# Edits to a nanobody against a TfoX/Sxy family protein

The target was a TfoX/Sxy family protein from Nitrososphaerota.

Target sequence: MKFQKANAEMVSFFDAIAPAAGAGIEKRKMFGYPCRFVNGNLFMGLYNNNMILRLPENDRADFVKLGGKPFEPMPGRIMKEYVLVPKEMIRSRGLKAWIGRSLSYASALPPKQKKAKKKK

Starting nanobody, numbered sequentially: EVQLVESGGGLVQPGGSLRLSCTTSTSLDDLIGIGWYRQAPGKQRELVASIIFYDTINYADSMKGRFTISRDNARNTVFLEMNNLTTEDTAVYYCNAGRLSRSGNVYEYWGQGTQVTVSS

Computed backbone of the complex, before any changes:
């Protein structure tokens, strides 16, 4: 078992660059990591000290050509629809555009409930 | 749908110990994360401990060293061992789990909660 959590610098950066809450966008934390949902669909989050984005297939292919990676948190388990943002892209001007594409993609997905069941 | 059932809560004196259990209706390997949150009266729900992608453990800073999360895959069960308890640990403790669908959606599930009361 490995002990991991996102550092404060990465959390602050995430909160600064991520879309604000409102218009169906919800700020949440999952398992201690900040993330963003739109209409119940995850589109952006942190895992450890890496940012992940949900993107359609063509955008994922383009993202990988630019140095991004498929999101594979466990060997052999690629999380379909998600890419890992490399550290060198974190500081790039293009990152906000990729976040915008992620938001647009997830906004077009069928809406989901924010919570499954809480007190049953 | 994933069902989560917590047990092991109760009344304990300061300095005491409790072990919480969360049993899931699915294999733990089908979950992208599982862990424990707690909510004291009038406070926001906060992370206690989580296991993410099978083997990555995250503890809230205030619980590190006193609380241990572990899993028993054969019983579909996650444990929270709580030691050296204080009145500040009084709360409802909730099991929380996440699942990734084949279409790329992340679903969250919550248990009903189990009360932990630390009192002289």
């Amino acid at each position: 078992m490995k002990f991991q959590k996102a550092n404060a610098e990465m959390v602050s950066f995430f909160d600064a660059i991520a879309p604000a809450a409102g218009a169906g966008i919800e700020k949440r934390k999952m398992f201690g990591y900040p993330c963003r949902f739109v209409n119940g669909n995850l589109f952006m989050g942190l895992y450890n000290n890496n940012m992940i984005l949900r993107l359609p297939e063509n955008d994922r292919a383009d993202f990988v050509k630019l140095g991004g990676k498929p999101f594979e948190p466990m060997p052999g388990r690629i999380m379909k629809e998600y890419v890992l943002v490399p550290k060198e892209m974190i500081r790039s001007r293009g990152l906000k555009a990729w976040i915008g594409r992620s938001l647009s993609y997830a906004s077009a997905l069928p809406p989901k409930q924010k919570k499954a069941k809480k007190k049953k | 749908e994933v069902q989560l059932v917590e047990s092991g809560g109760g009344l304990v004196q300061p300095g005491g110990s409790l072990r919480l259990s969360c049993t899931t209706s699915t294999s733990l390997d089908d979950l992208i994360g599982i862990g424990w949150y707690r909510q004291a009266p009038g406070k926001q729900r906060e992370l206690v401990a989580s296991i993410i992608f099978y083997d990555t453990i995250n503890y809230a800073d205030s619980m590190k060293g006193r609380f241990t999360i572990s899993r028993d895959n054969a019983r579909n069960t996650v444990f929270l061992e709580m030691n050296n308890l204080t009145t500040e640990d009084t709360a409802v403790y909730y099991c929380n789990a996440g699942r990734l669908s084949r279409s790329g959606n992340v679903y969250e599930y919550w248990g009903q909660g189990t009360q932990v009361t630390v009192s002289s």

All structures and binding effects were computed, not measured.

(1) For S50M/I52M/A97Y, the predicted result was a major setback. The candidate could not be placed reliably. Binder Ser50 had hydrogen-bonded to the backbone of target Phe31, and binder Ile52 had rested against target Phe31, Tyr33 and Tyr47. Longer side chains may have crowded this aromatic patch.

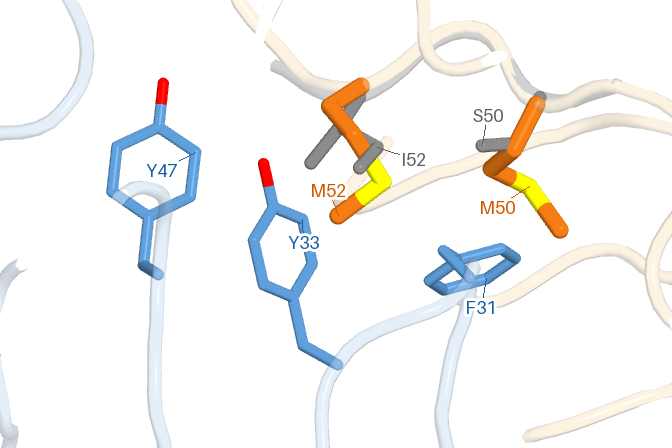
I52M/S50M on the earlier pose near target Phe31, Tyr33 and Tyr47, with old side chains gray, new ones orange and target residues blue. The close-ups each come from a single predicted structure, whose polar contacts are dashed; some don't hold up in repeat predictions, and the text doesn't count them.

(2) G35T/T56N/I57G was predicted to bind far more loosely than the best design so far. Binder Ile57 had covered target Met1 and Phe3 and formed backbone hydrogen bonds with Lys2 and Gln4; glycine retained none of this. The pose shifted, and binder Phe53 left target Tyr47, Phe71 and Met79.

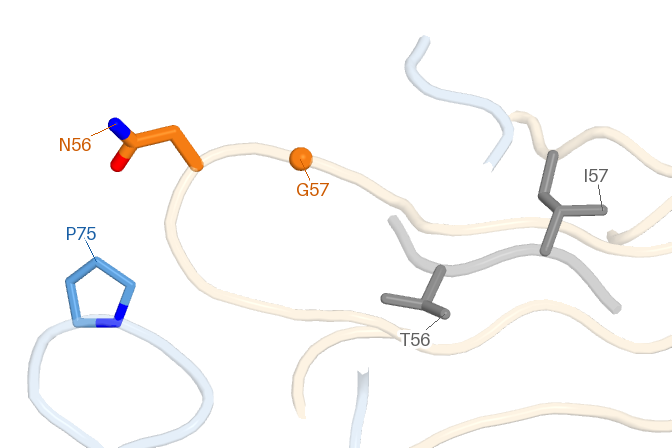
T56N/I57G near target Pro75, with the old binder overlaid on the new pose.

(3) Once G35H/S50Y/Y54M was introduced, the modelled interaction weakened. In a shifted pose, binder His35 and Tyr50 met target Arg77, and binder Met54 reached target Met30. These contacts apparently did not compensate for losing the hold of binder Ser50 on target Phe31.

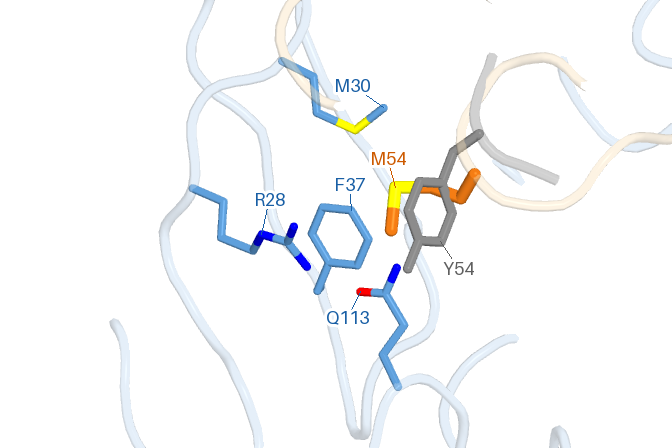
Y54M near target Arg28, Met30 and Phe37, with the old binder overlaid on the new pose.

(4) Introducing D55W/N58E/E108W was predicted to lower binding sharply. No dependable complex emerged. Binder Glu108 had formed a salt bridge with target Arg28, which tryptophan cannot do, although the other edits may also have contributed.

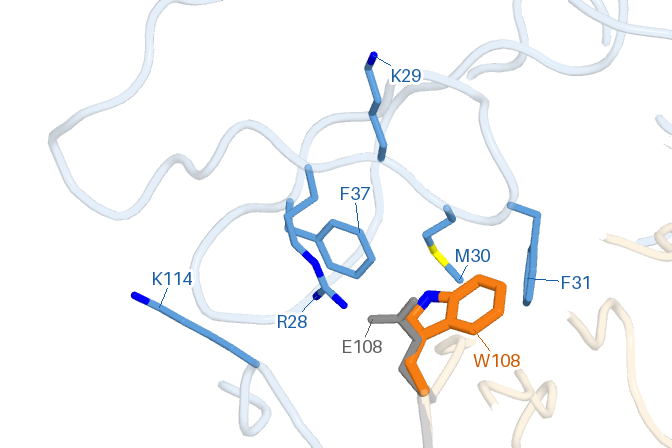
E108W on the earlier pose near target Arg28 and Met30.

(5) I34T/V106N/Y107F amounted to a large predicted setback. Binder Val106 had lain against target Met30 and Leu42. Asparagine gained hydrogen bonds but left Met30, the pose moved, and binder Phe53 lost target Met79. A polar group may suit this greasy patch poorly.

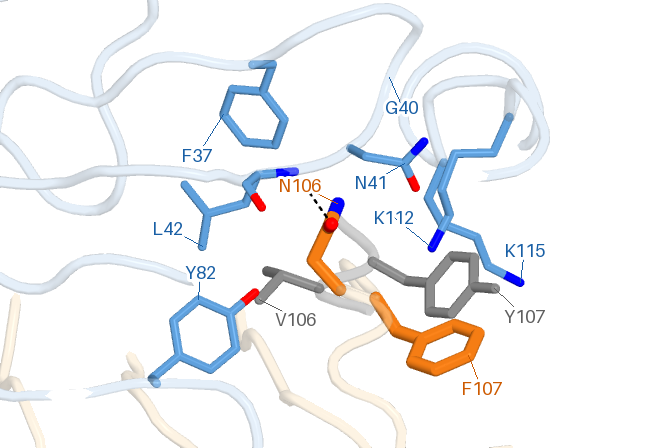
V106N/Y107F near target Phe37, Leu42 and Lys112.

(6) G35K/S50G/I57P/G104A was modelled as much looser than the best design so far. Its placement was uncertain. Proline lacks the amide hydrogen that binder position 57 could donate to the target backbone, and alanine may have strained the binder's Gly104 turn, which had hydrogen-bonded to target Arg54 and Tyr82.

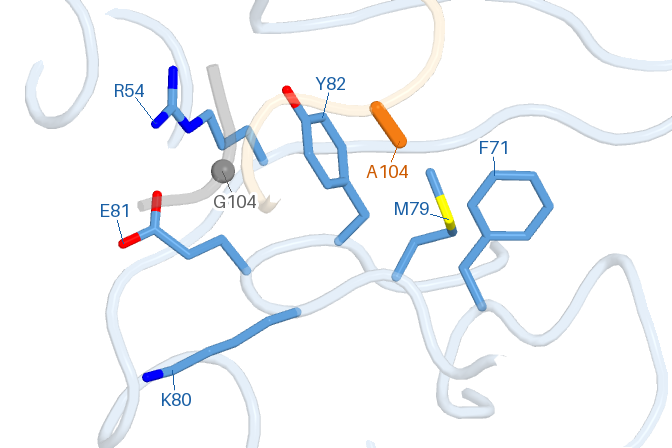
G104A on the earlier pose near target Arg54 and Tyr82.

(7) With G33E/Y54L/A97L, the computed interaction weakened greatly. No credible pose was found. Binder Gly33 and Ala97 had only grazed target Phe31, so larger residues may have lacked room, but the contacts did not establish a cause.

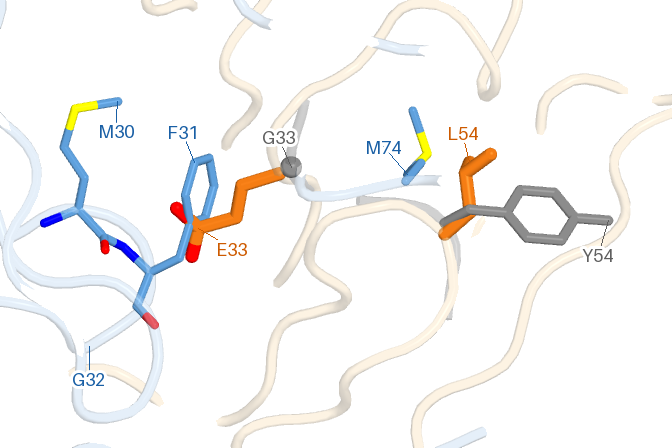
Y54L/G33E on the earlier pose near target Phe31 and Met74.

(8) Introducing D55I/T56N/S101D/S103G left predicted binding about level, and the edits were not retained. Binder position 55 lost its backbone bond to target Lys2, while binder Asn56 hydrogen-bonded to target Tyr47 and binder Tyr54 engaged target Met74 and Arg77. Gains and losses perhaps cancelled. Binder Gly103 still bonded to target Arg54 through its backbone.

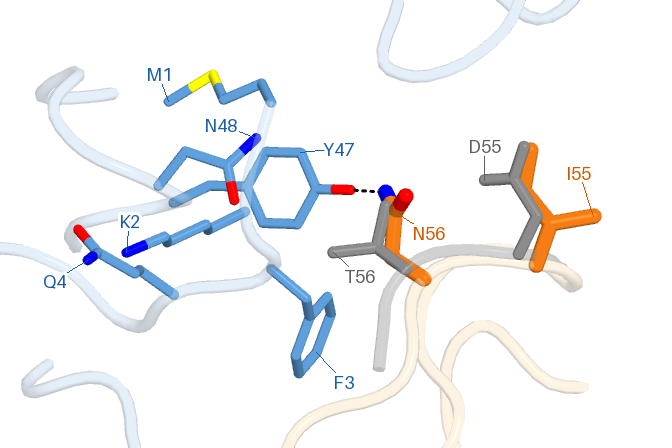
T56N/D55I near target Lys2, Gln4 and Tyr47.

(9) For D29F/T56N/Y59F, the prediction was an improvement, and all three edits were carried forward. Binder Thr56 had simply touched target Gln4; asparagine hydrogen-bonded to Gln4 and Asn48 and lay against Tyr47. Its amide plausibly suited this polar spot, though it was not tested alone. Binder Phe59 preserved the contact with target Phe3, and binder Phe29 only brushed target Met74.

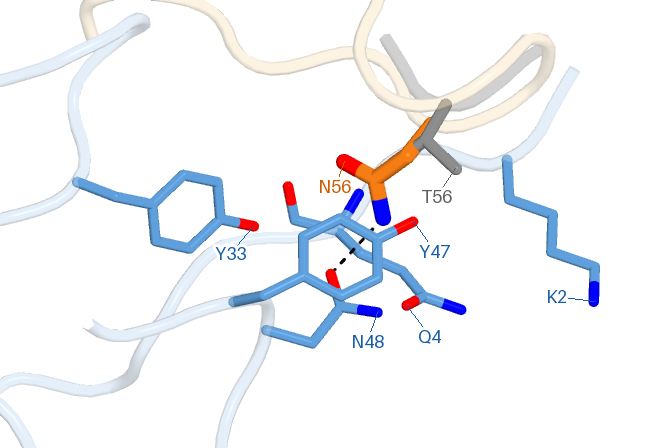
T56N near target Gln4, Tyr47 and Asn48.

(10) D55G/F59Y/L100S was predicted to bind more loosely than the best design so far. Binder Leu100 had spanned target Met79 and Tyr82, whereas the small, polar serine reached only Met79. Binder Gly55 lost the backbone bond to target Lys2. A new salt bridge from binder Asp30 to target Arg77 apparently did not offset the losses.

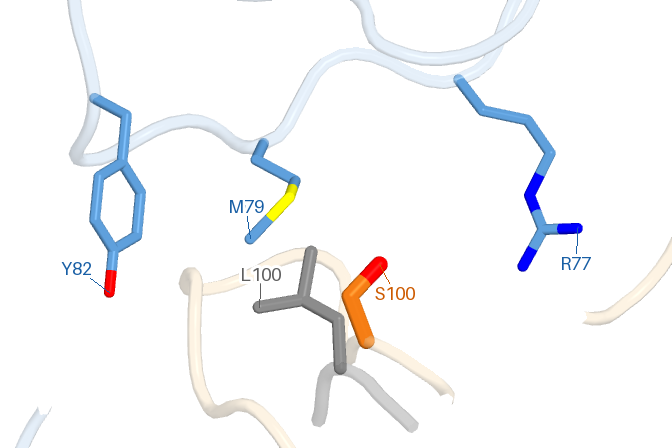
L100S near target Met79 and Tyr82.

(11) Once D55I/N58W/L100M/S103G was introduced, the predicted interaction strengthened, and this became the best design so far. Binder Trp58 gave up asparagine's hydrogen bond to target Phe31 but laid its broad ring against Lys5 and Gly32. Binder Ile55 kept the backbone bond to target Lys2 and touched Met74, while binder Met100 still covered target Met79 and Tyr82. Added nonpolar contact may have outweighed the hydrogen bonds lost here and at binder Tyr37 and Asn56.

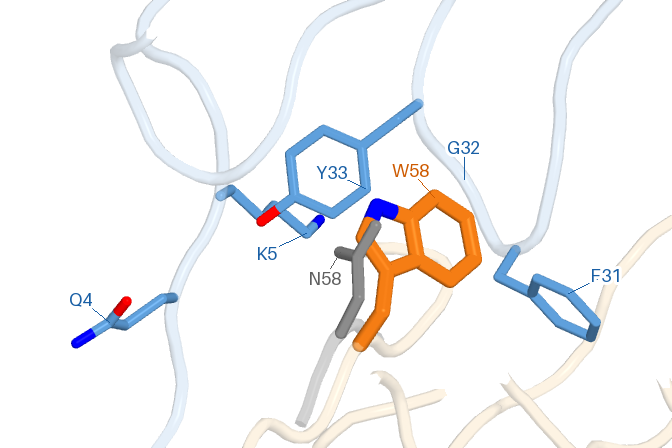
N58W near target Lys5, Phe31 and Gly32.

(12) Introducing L31A/G33R/W58Y/Y109E lowered predicted binding steeply. The candidate had no trustworthy pose. The edits shrank the binder's ring beside target Lys5 and Gly32, removed its aromatic contact with target Lys117 and put a bulky charge near target Phe31. Their effects could not be separated.

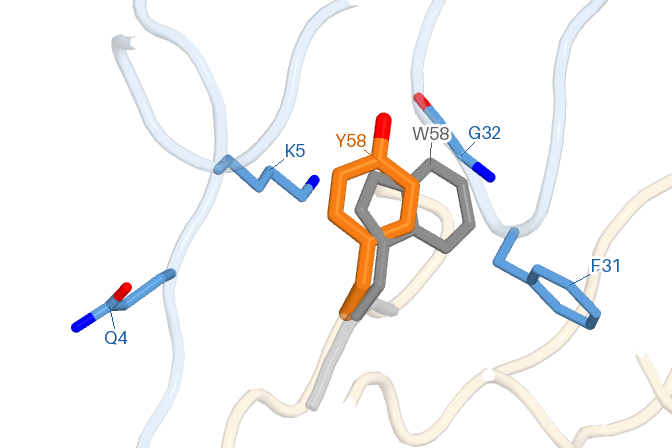
W58Y on the earlier pose near target Lys5 and Gly32.

(13) F29N/I32L/G103R/G104R was a severe setback in the predictions. The complex could not be modelled with confidence. Binder Gly103 and Gly104 had offered their backbones to target Arg54 and Tyr82, and two arginines may have brought crowding and repulsion beside Arg54. Binder Phe29's contact with target Met74 was also at stake.

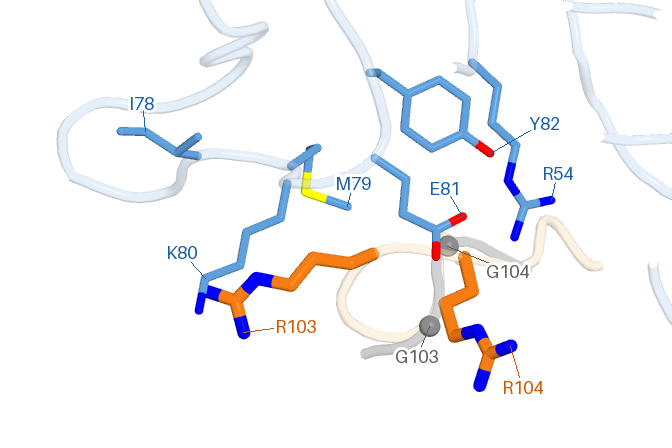
G104R/G103R near target Arg54 and Tyr82.

(14) I32L/I51V/Y107S was computed to be far looser than the best design so far. The shorter binder Val51 no longer reached target Met1, binder Ser107 largely withdrew from target Lys112, and binder Leu32 made no lasting contact. Contacts with target Lys2, Phe71 and Met74 also lapsed, suggesting that modest trims loosened a wider area.

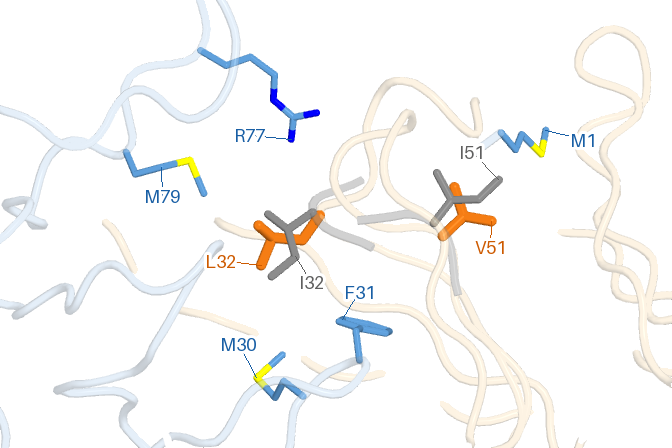
I32L/I51V near target Met1, Met30 and Phe31.

(15) After I55K/I57L/E108S, the modelled interaction weakened substantially. Binder Lys55 lost the backbone bond to target Lys2 and the contact with Met74. Binder Leu57 kept its backbone bonds but left target Phe3, and binder Ser108 could not replace the salt bridge to target Arg28. The added positive charge may also have suited this lysine-rich target poorly.

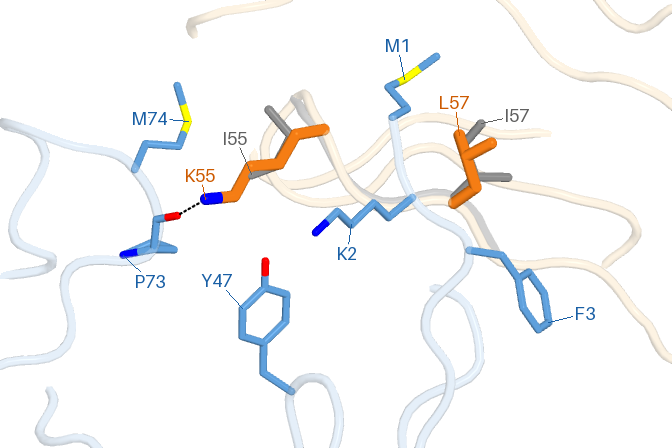
I57L/I55K near target Lys2, Phe3 and Met74.

(16) Introducing F29H/G103H/V106I was expected to lower binding. Binder His29 lost phenylalanine's contact with target Met74. Binder Ile106 still met target Met30 and Leu42 but dropped its backbone bond to Lys112. Either loss could have mattered, whereas binder His103 preserved the bond to target Arg54.

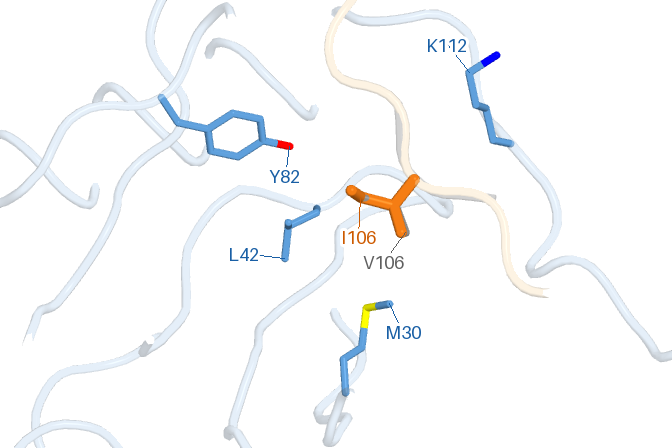
V106I near target Met30, Leu42 and Lys112.

(17) For I34V/Y54L/F59M, the computed result was an improvement, and the edits were kept. Binder Leu54 and Met59 maintained the nonpolar contacts with target Met74 and Phe3, respectively, so neither site appeared to need a ring. Binder Val34 remained peripheral, while binder Ile32 settled against target Phe31. These small differences did not clearly explain the gain.

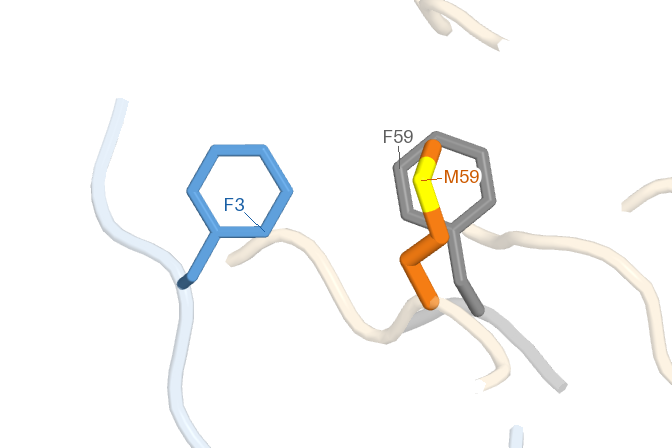
F59M beside target Phe3.

(18) S50R/G98S/G103K/G104L was predicted to bind much more loosely than the best design so far. No convincing arrangement was obtained. Arginine replaced the binder's small serine against target Phe31, and bulky residues replaced both binder glycines facing target Arg54 and Tyr82. Crowding at either site was plausible.

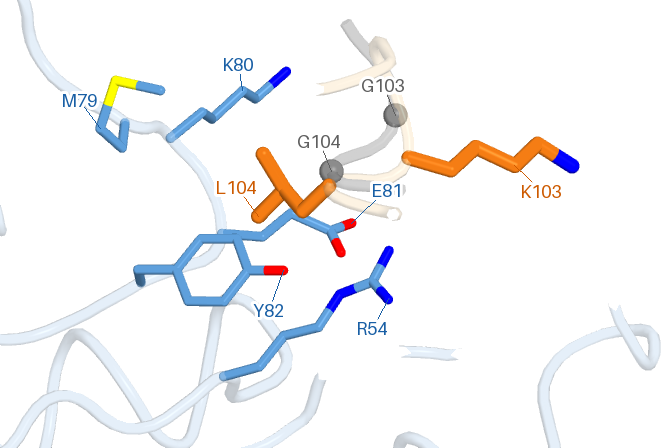
G104L/G103K on the earlier pose near target Arg54 and Tyr82.

(19) Once I52V/N56S/W58F/N105R was introduced, the predicted interaction weakened. The smaller binder Val52 and Ser56 both lost target Tyr33, and binder Phe58 kept target Gly32 but lost Lys5. Binder Arg105 exchanged a hydrogen bond with target Arg54 for bonds to Asn41 and the Pro110 backbone, apparently without making up the difference.

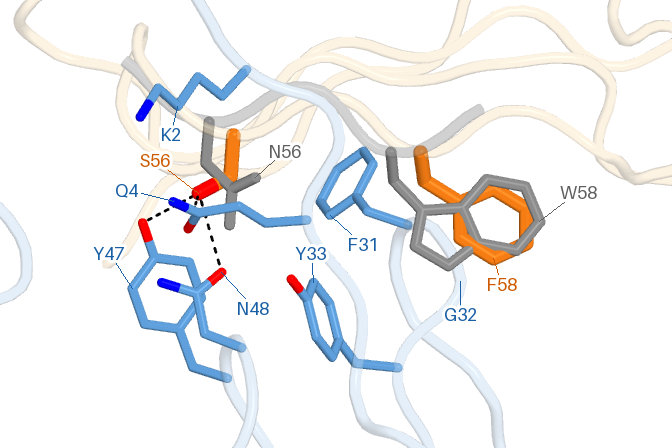
N56S/W58F near target Gly32, Tyr33 and Tyr47.

Candidate 17 was the best overall, with a confidently modelled interface and much stronger predicted binding than the start. It carried D29F/I34V/Y54L/D55I/T56N/N58W/Y59M/L100M/S103G.

Final sequence: EVQLVESGGGLVQPGGSLRLSCTTSTSLFDLIGVGWYRQAPGKQRELVASIIFLINIWMADSMKGRFTISRDNARNTVFLEMNNLTTEDTAVYYCNAGRMSRGGNVYEYWGQGTQVTVSS

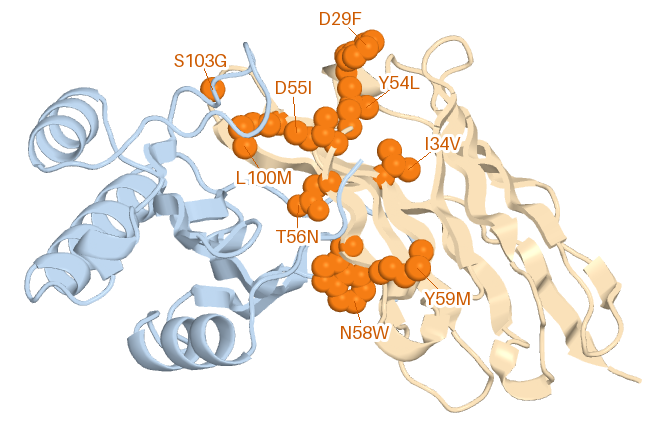
The final complex, with the target pale blue, the binder pale orange and side chains that differ from the start as orange spheres.

Because edits always came in groups, preferences at single positions remained inferences. In the binder's second hypervariable loop (CDR2), the predictions favored a small Ser50 against target Phe31, with Ile52 and Phe53 on the aromatic surface around target Tyr47. They favored Ile51 and Ile57 against the target's N-terminus, with backbone bonds from binder positions 55 and 57. Nonpolar binder residues at 54 and 55 suited target Met74, as did one at 59 for target Phe3. Binder Asn56 supplied an amide for target Tyr33 and Asn48, and binder Trp58 a broad ring for target Lys5 and Gly32.

In the binder's CDR3, the predictions favored leucine or methionine at 100 for target Met79 and Tyr82, compact residues at 103 and 104 with Asn105 near target Arg54, Val106 on target Met30 and Leu42, Tyr107 along target Lys112, and an acidic Glu108 opposite target Arg28. They disfavored enlarging the binder's small residues around target Phe31, replacing binder Gly104, trimming established nonpolar contacts and adding positive charge.